Mutations in a minibinder against a bacterial PIN domain-containing protein

The target is a bacterial PIN domain-containing protein.

Target sequence: MSNKARYVFDTNVIVSALLFEQGNPGQAFYKALDETEILLSEEVVREINDVLSRERFDRYVAWKEREQFLQLLIRETTLVKITEEIQECRDPKDDKFLELAVSGGASHLITGNPDLLALDPFRGIRILTPKQFLDSLTEHK

Starting binder sequence: QFEEAIREVVSGARRLSKGNESKRLAAWVALILLGQALEKIENNDPEDEETAHKISLDLSTALSILRKYENQ

Predicted structure:
């Protein structure tokens, strides 16, 4: 059993990591792949898959690269069964990230969404931006 | 063009459905993605390039999930 802390990333952060590897979302996501256990649920997998299928990304990322990113994502993350329904967000579509974090025993949720950030801390789960996560790592080293 | 991938998803999901809790979850998620792919095939022109890419991504993601959890 891994002693790694369990993390949830919202879909926009994950997609931004593919598009802008050197930005805060990319640095946070790839650092977390190395140091944490990133969790996904069925609903989050479906959302990432749907977003990455959109033709608007054709100008920036080839289909093969998007497929390879999804393969990496699935390989490196842990699928979690949702065990609790949560209704806390202004936009109900965002509740799935809280449900995943609670069901999976995550310590952190990484997001740029102000509505989610306003809930920090949620049942002991810290809700941080990518930048705040990265800054927290350098403060302890 | 999608028949072989569809057969692989069905076969893998059938095998994992007999496994532990994590394997059964993986099979269920893969079958949901398969359902999305089949709906796109039924409701669209699968020869359309954009549609074909979306179908391929659904199936590829399903296969990736099945392959990861088969090895556990």
């Amino acid at each position: 059993m891994s002693n790694k802390a369990r993390y949830v990333f919202d879909t926009n952060v994950i997609v931004s990591a593919l598009l802008f590897e050197q930005g805060n979302p990319g640095q946070a996501f790839y650092k977390a792949l190395d140091e944490t256990e990133i969790l996904l649920s069925e609903e989050v997998v479906r959302e990432i898959n749907d977003v990455l299928s959109r033709e608007r990304f054709d100008r920036y990322v080839a289909w093969k690269e998007r497929e390879q990113f999804l393969q990496l994502l699935i390989r490196e993350t842990t699928l979690v069964k949702i065990t609790e329904e949560i209704q806390e967000c202004r936009d109900p579509k965002d509740d799935k990230f809280l449900e995943l974090a609670v069901s999976g025993g995550a310590s952190h949720l990484i997001t740029g969404n102000p509505d989610l950030l306003a809930l920090d801390p949620f049942r002991g789960i810290r809700i941080l931006t990518p930048k705040q996560f990265l800054d927290s790592l350098t403060e302890h080293k | 063009q999608f028949e072989e991938a569809i057969r692989e998803v069905v076969s893998g999901a059938r095998r994992l459905s007999k496994g532990n809790e994590s394997k059964r979850l993986a099979a269920w998620v893969a079958l949901i993605l398969l359902g999305q792919a089949l709906e796109k095939i039924e409701n669209n022109d699968p020869e359309d390039e954009e549609t074909a890419h979306k179908i391929s991504l659904d199936l590829s993601t399903a296969l990736s999930i099945l392959r990861k959890y088969e090895n556990q």

All structures and outcomes here are computed predictions, and none has been confirmed by experiment.

Design 1. A26W + S56H changes two residues of the starting binder: Ala26 on helix 2, which grazes target Leu79, and Ser56 on helix 3, which grazes target Glu67. When the pair is introduced, predicted binding is greatly weakened. The variant has no reliable placement on the target. The larger side chains may not fit, but their effects cannot be separated.

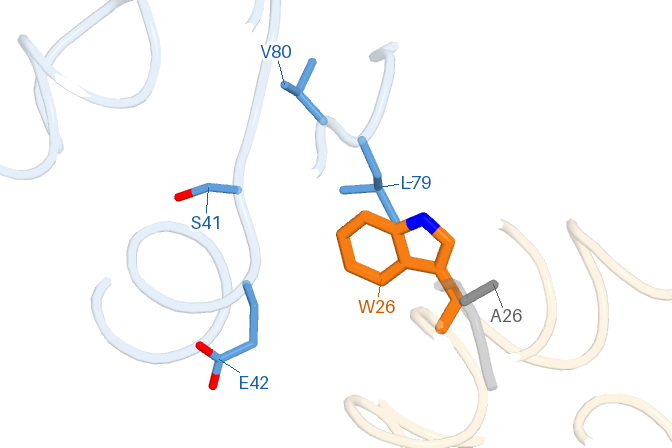
A26W, with the old side chain in gray, the new one in orange, and target Ser41, Glu42, Leu79 and Val80 in blue. Only one of the repeated predictions is pictured each time, with dashes for its possible hydrogen bonds; the description keeps to bonds found in a majority of the models.

Design 2. K54L + D58G + I65V alters helix 3, where binder Lys54 brushes target Ser53 and Trp63, binder Asp58 hydrogen-bonds to target Asn49 near target Asp50, and binder Ile65 rests on target Ile74. Built from the starting sequence, this variant is predicted to be much the weaker binder. Its pose is uncertain. Glycine removes a hydrogen-bonding group and tends to loosen helices, and valine has a shorter reach, so either could contribute.

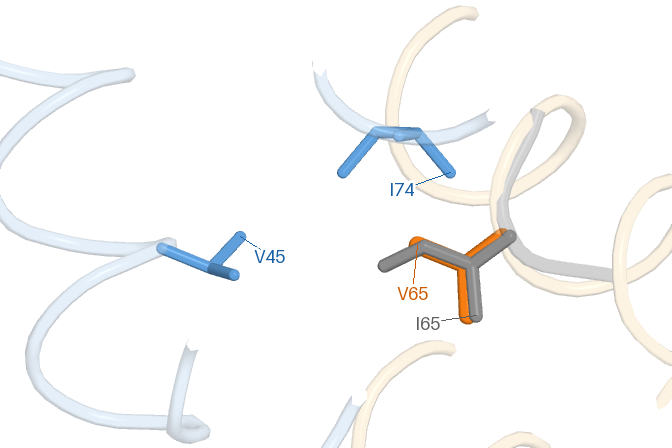
I65V, laid onto the earlier design's pose, with target Val45 and Ile74.

Design 3. D58S + T61S shortens binder Asp58 and Thr61, both hydrogen-bonded to target Asn49. In this binder, the pair sharply reduces predicted binding. No dependable complex emerges. Serine can hydrogen-bond, but two serines may offer too little reach and surface around Asn49.

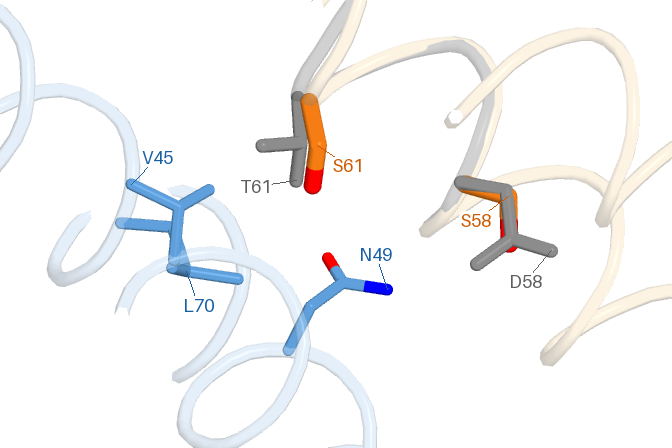
T61S and D58S, laid onto the earlier design's pose, with target Val45, Asn49 and Leu70.

Design 4. L57N + S64V + I65K replaces binder Leu57, nestled among target Asn49, Leu52, Ser53, Trp63, Glu67 and Leu70, along with binder Ser64 and Ile65, both against target Ile74. The computed consequence for complex formation is a large loss. The binder cannot be placed with confidence. Polar groups at two hydrophobic contacts, positions 57 and 65, are a plausible cause, though neither is tested alone.

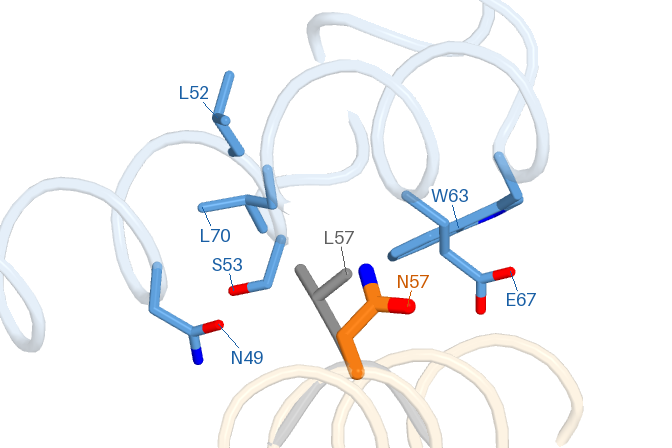
L57N, laid onto the earlier design's pose, with target Leu52, Trp63, Glu67 and Leu70.

Design 5. V29M lengthens binder Val29, which sits on helix 2 against target Glu42 and Leu79. According to the prediction, it makes the binder far worse at holding the target. No trustworthy pose remains. Methionine is also hydrophobic, so size or shape is the likelier problem.

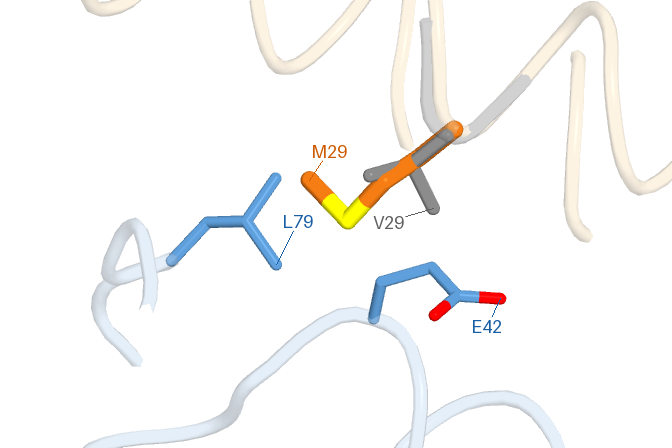
V29M, laid onto the earlier design's pose, with target Glu42 and Leu79.

Design 6. A26E + I65S replaces binder Ala26, at the edge of target Leu79, and binder Ile65, against target Ile74. When these mutations enter the starting sequence, still the running best, modelled binding is greatly weakened. The pose is again unresolved. A charge near Leu79 and a small polar group near Ile74 may both suit this nonpolar surface poorly.

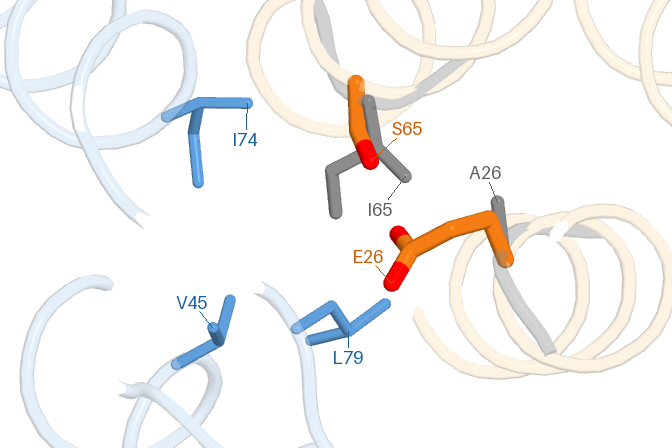
I65S and A26E, laid onto the earlier design's pose, with target Val45, Ile74 and Leu79.

Design 7. E50R reverses the charge of binder Glu50, which lies on helix 3 against the similarly negative target Glu55. The variant is predicted to be by far the stronger binder and becomes the running best. Arg50 still touches Glu55, forms a salt bridge with target Asp58 and hydrogen-bonds to the backbone of target Ser53. Trading repulsion for attraction probably outweighs both the nearby positive charge of target Arg66 and a lost hydrogen bond from binder His53 to target Trp63.

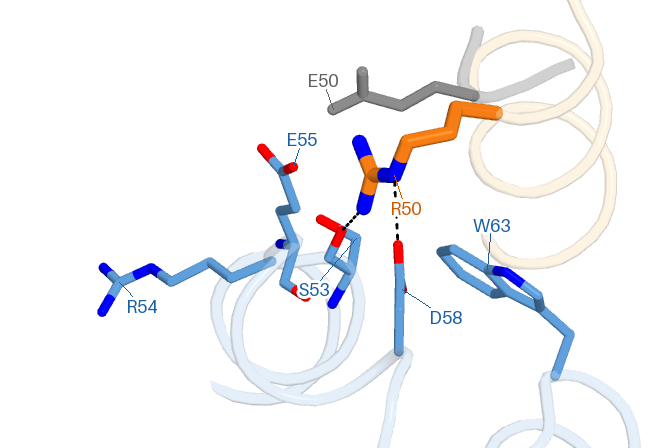
E50R with target Ser53, Arg54, Glu55, Asp58 and Trp63.

Design 8. H53I + T61L + I65M changes binder His53, against target Trp63, binder Thr61, hydrogen-bonded to target Asn49, and binder Ile65, against target Ile74. The predicted effect on complex formation is a loss. Ile53 stays on Trp63, Leu61 meets target Val45, Asn49 and Ile74 without the hydrogen bond, and Met65 extends to target Leu79. Binder Leu57, however, loses target Asn49, Leu52 and Arg66, so the new packing may come at its expense.

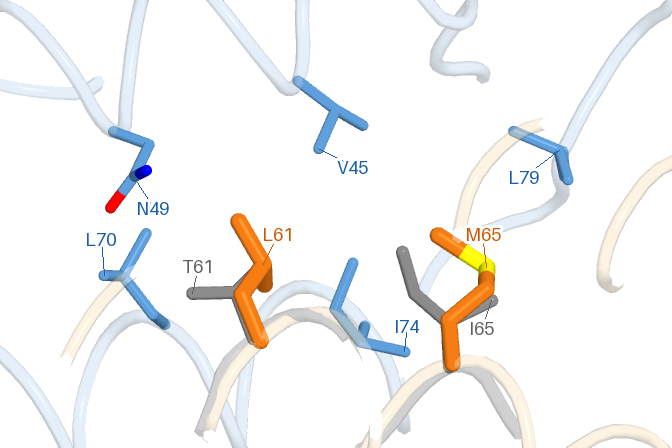
T61L and I65M with target Val45, Asn49, Leu70, Ile74 and Leu79.

Design 9. Q36M + K54I replaces binder Gln36, on helix 2 against target Arg46, and binder Lys54, which only skims target Ser53 and Trp63. The prediction has this binder holding the target better, and both mutations are carried forward. Met36 keeps the Arg46 contact, while Ile54 settles against Ser53 and Trp63. Binder Arg50 also reaches Trp63 and gains a hydrogen bond to the backbone of target Arg54. Better cover of the tryptophan may explain the gain, although Met36 could share in it.

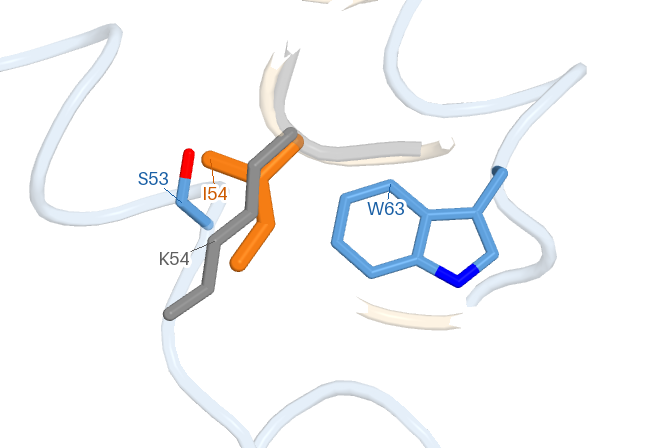
K54I with target Ser53 and Trp63.

Design 10. V29Y + T61I + K68H changes binder Val29, against target Glu42 and Leu79, and binder Thr61, which hydrogen-bonds to target Asn49 and touches Ile74. It also replaces binder Lys68, hydrogen-bonded to the backbone of target Ile74, Arg75 and Thr77. When these enter the running best, predicted binding is greatly weakened. Tyr29 bonds to the backbone of target Glu42 and Val80, Ile61 contacts target Asn49, Leu70 and Ile74, and His68 merely touches Arg75. Tyrosine's bulk and the lost lysine bonds are both possible causes.

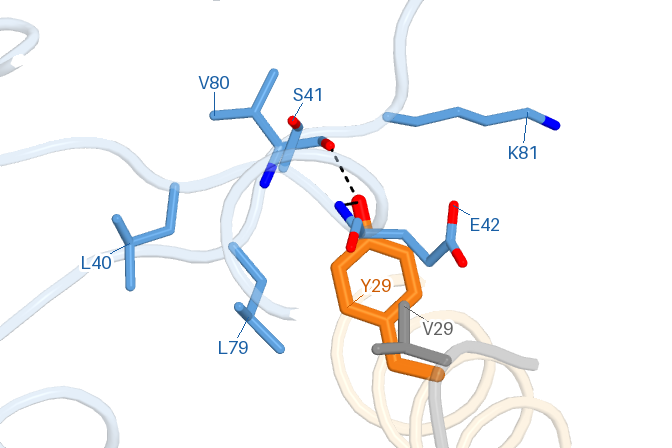
V29Y with target Leu40, Ser41, Glu42, Leu79, Val80 and Lys81.

Design 11. V29Y + S60T pairs the same change at binder Val29 with one at binder Ser60, which touches target Glu67. Built from the running best, this variant is expected to bind far more weakly. Tyr29 makes the same backbone bonds and Thr60 adds target Gln71, but binder Trp28 loses target Glu42 and binder Ile32 loses target Arg46. Suspicion falls on the shared tyrosine.

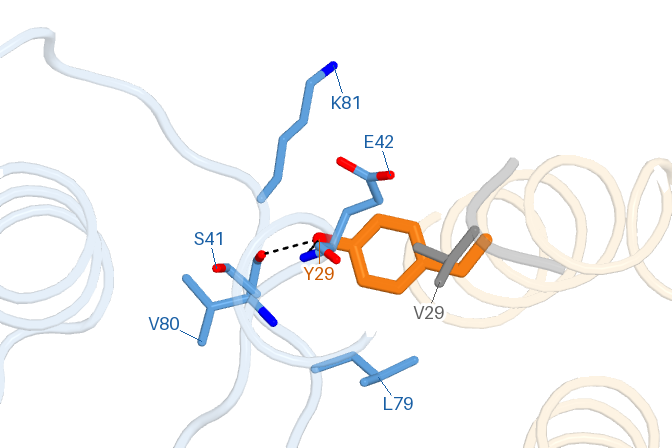
V29Y with target Ser41, Glu42, Leu79, Val80 and Lys81.

Design 12. V29Y alone replaces the binder valine that touches target Glu42 and Leu79. In this binder, it sharply reduces computed binding. Tyr29 keeps both contacts and adds target Ser41 and the backbone hydrogen bonds, while binder Ile32 again loses target Arg46. The contacts hardly explain so large a drop. As with methionine, a bigger side chain may keep helix 2 from seating well.

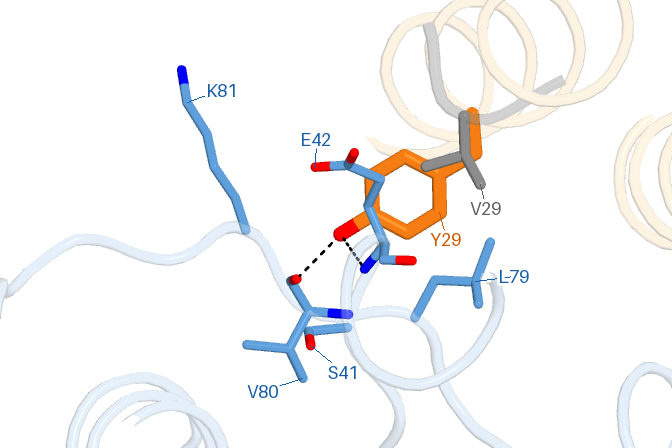
V29Y beside target Ser41, Glu42, Leu79, Val80 and Lys81.

Design 13. L33F + S60T + T61I changes binder Leu33, which scarcely reaches target Val45 and Asn49 from helix 2, binder Ser60, against target Glu67, and binder Thr61, which bonds to target Asn49 and touches Ile74. The modelled consequence for complex formation is a gain, and all three join the running best. Phe33 lies on target Val45 and Arg46, Thr60 on target Glu67 and Gln71, and Ile61 on target Val45, Asn49 and Leu70. Fuller nonpolar packing around Val45 may repay the lost hydrogen bond, but no single mutation can be credited.

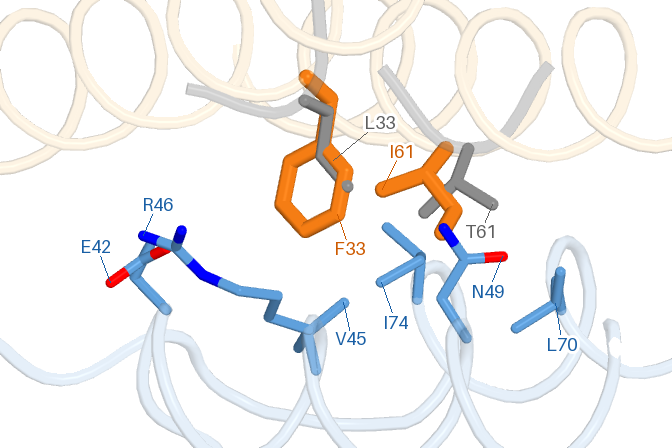
T61I and L33F with target Val45, Arg46, Asn49 and Leu70.

Design 14. V29Y + H53N + K68H replaces binder Val29, against target Glu42 and Leu79, binder His53, against target Trp63, and binder Lys68, bonded to the target backbone. According to the prediction, the binder becomes far worse at holding the target. Tyr29 now meets target Val45, Ile74 and Leu79, Asn53 stays on Trp63, and His68 touches target Arg75 without the backbone bonds. Positions 29 and 68 are again the likely sources.

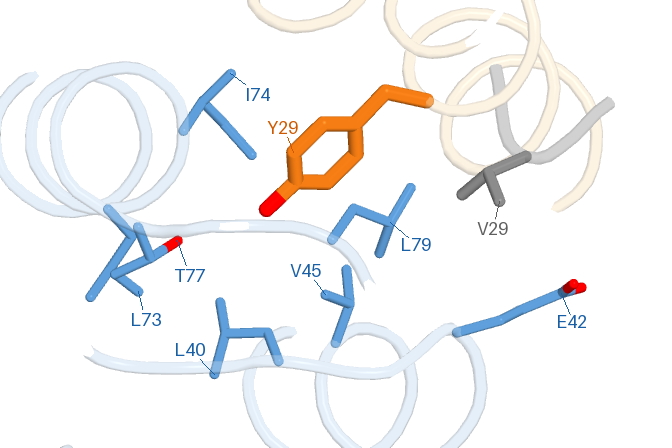
V29Y with target Glu42, Val45, Ile74, Thr77 and Leu79.

Design 15. R50V + S56N + I61H replaces binder Arg50, with its backbone bonds and salt bridge to target Asp58, binder Ser56, now hydrogen-bonded to target Glu67, and binder Ile61, against target Val45, Asn49 and Leu70. When these are introduced into the running best, expected binding falls steeply. The model finds no convincing pose. Losing the arginine's network or burying a polar ring at position 61 could each contribute.

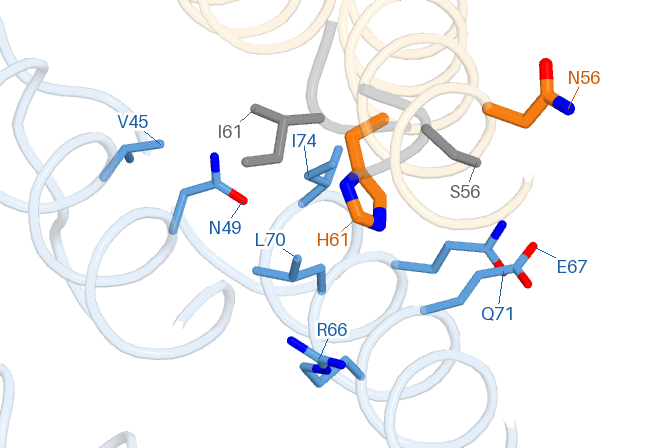
I61H and S56N, laid onto the earlier design's pose, with target Val45, Asn49, Glu67 and Leu70.

Design 16. V29Y + K68H changes binder Val29, against target Glu42 and Leu79, and binder Lys68, bonded to the backbone of target Ile74, Arg75 and Thr77. The variant is predicted to be a far weaker binder than the running best. The pose shifts: Tyr29 hydrogen-bonds to Thr77, His68 touches only Arg75, and binder Leu25 leaves target Leu79, Val80 and Lys81. The tyrosine may be displacing helix 2, and the H53N of design 14 is not needed for a large loss.

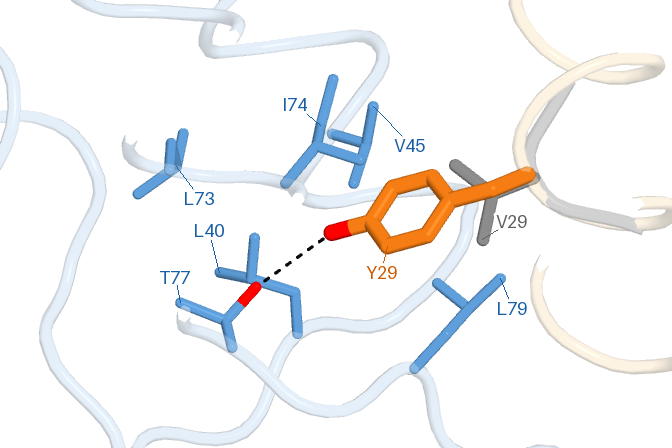
V29Y, with the old binder laid onto the new pose, near target Val45, Ile74, Thr77 and Leu79.

Design 17. F33H + S64Y + K68E replaces binder Phe33, on target Val45 and Arg46, binder Ser64, on target Ile74, and binder Lys68, bonded to the target backbone. In this binder, the combination greatly reduces predicted binding. His33 keeps only Arg46, Tyr64 adds target Gln71, and Glu68 just rests on Ile74. Glutamate cannot donate hydrogen bonds to backbone carbonyls as lysine can, a plausible cause alongside the lost Val45 contact.

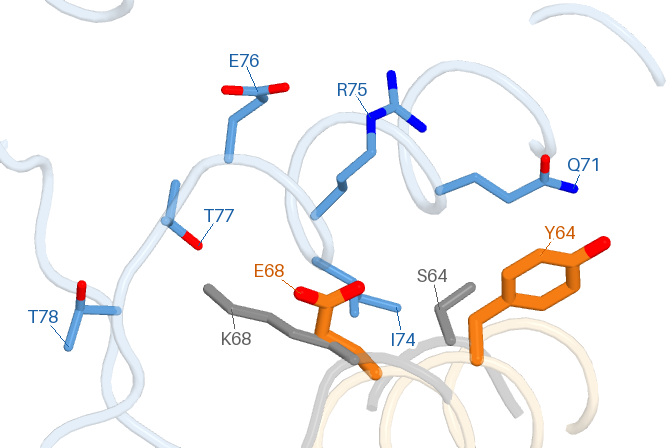
K68E and S64Y with target Gln71, Ile74, Arg75, Glu76 and Thr77.

The best overall is design 13, which carries L33F + Q36M + E50R + K54I + S60T + T61I. Its interface is confidently modelled, and it is predicted to bind far better than the starting binder.

Final binder sequence: QFEEAIREVVSGARRLSKGNESKRLAAWVALIFLGMALEKIENNDPEDERTAHIISLDLTIALSILRKYENQ

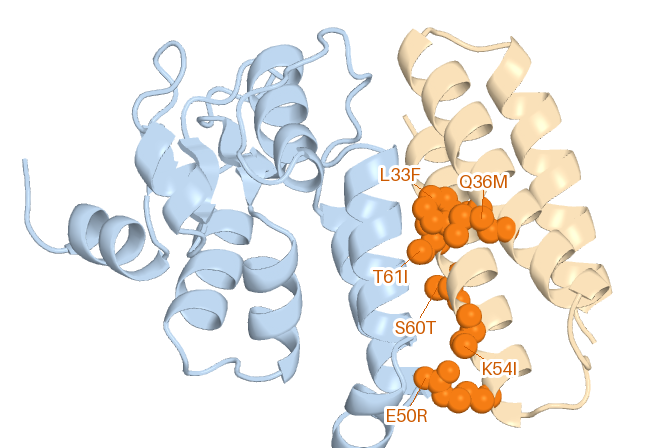
The whole final complex, with the target in pale blue, the binder in pale orange, and side chains that differ from the start as orange spheres.

The predictions favor a binder whose helix 3 has a hydrophobic face with a positive residue toward each end. Binder Arg50, the only gain isolated to one mutation, complements target Glu55 and Asp58. Binder Lys68 bonds to the backbone of target Ile74, Arg75 and Thr77, and every design replacing it fares far worse, though always with other mutations present. Between them, binder Ile54 and Leu57 cover target Trp63, binder Ile61 meets target Val45 and Leu70, and binder Ile65 meets target Ile74. Binder Ser56, Asp58 and Tyr69 add hydrogen bonds to target Glu67, Asn49 and the Leu79 backbone, respectively.

On helix 2, the predictions favor keeping Leu25 and a compact Val29 against target Leu79, with nonpolar Phe33 and Met36 along target Arg46. The clearest things to avoid are an acid at binder position 50 and a large side chain at 29, even one that adds hydrogen bonds. Combined mutations also argue, less firmly, against bulk or charge at binder position 26, polar residues at 33, 57 and 65, and shortening binder Asp58.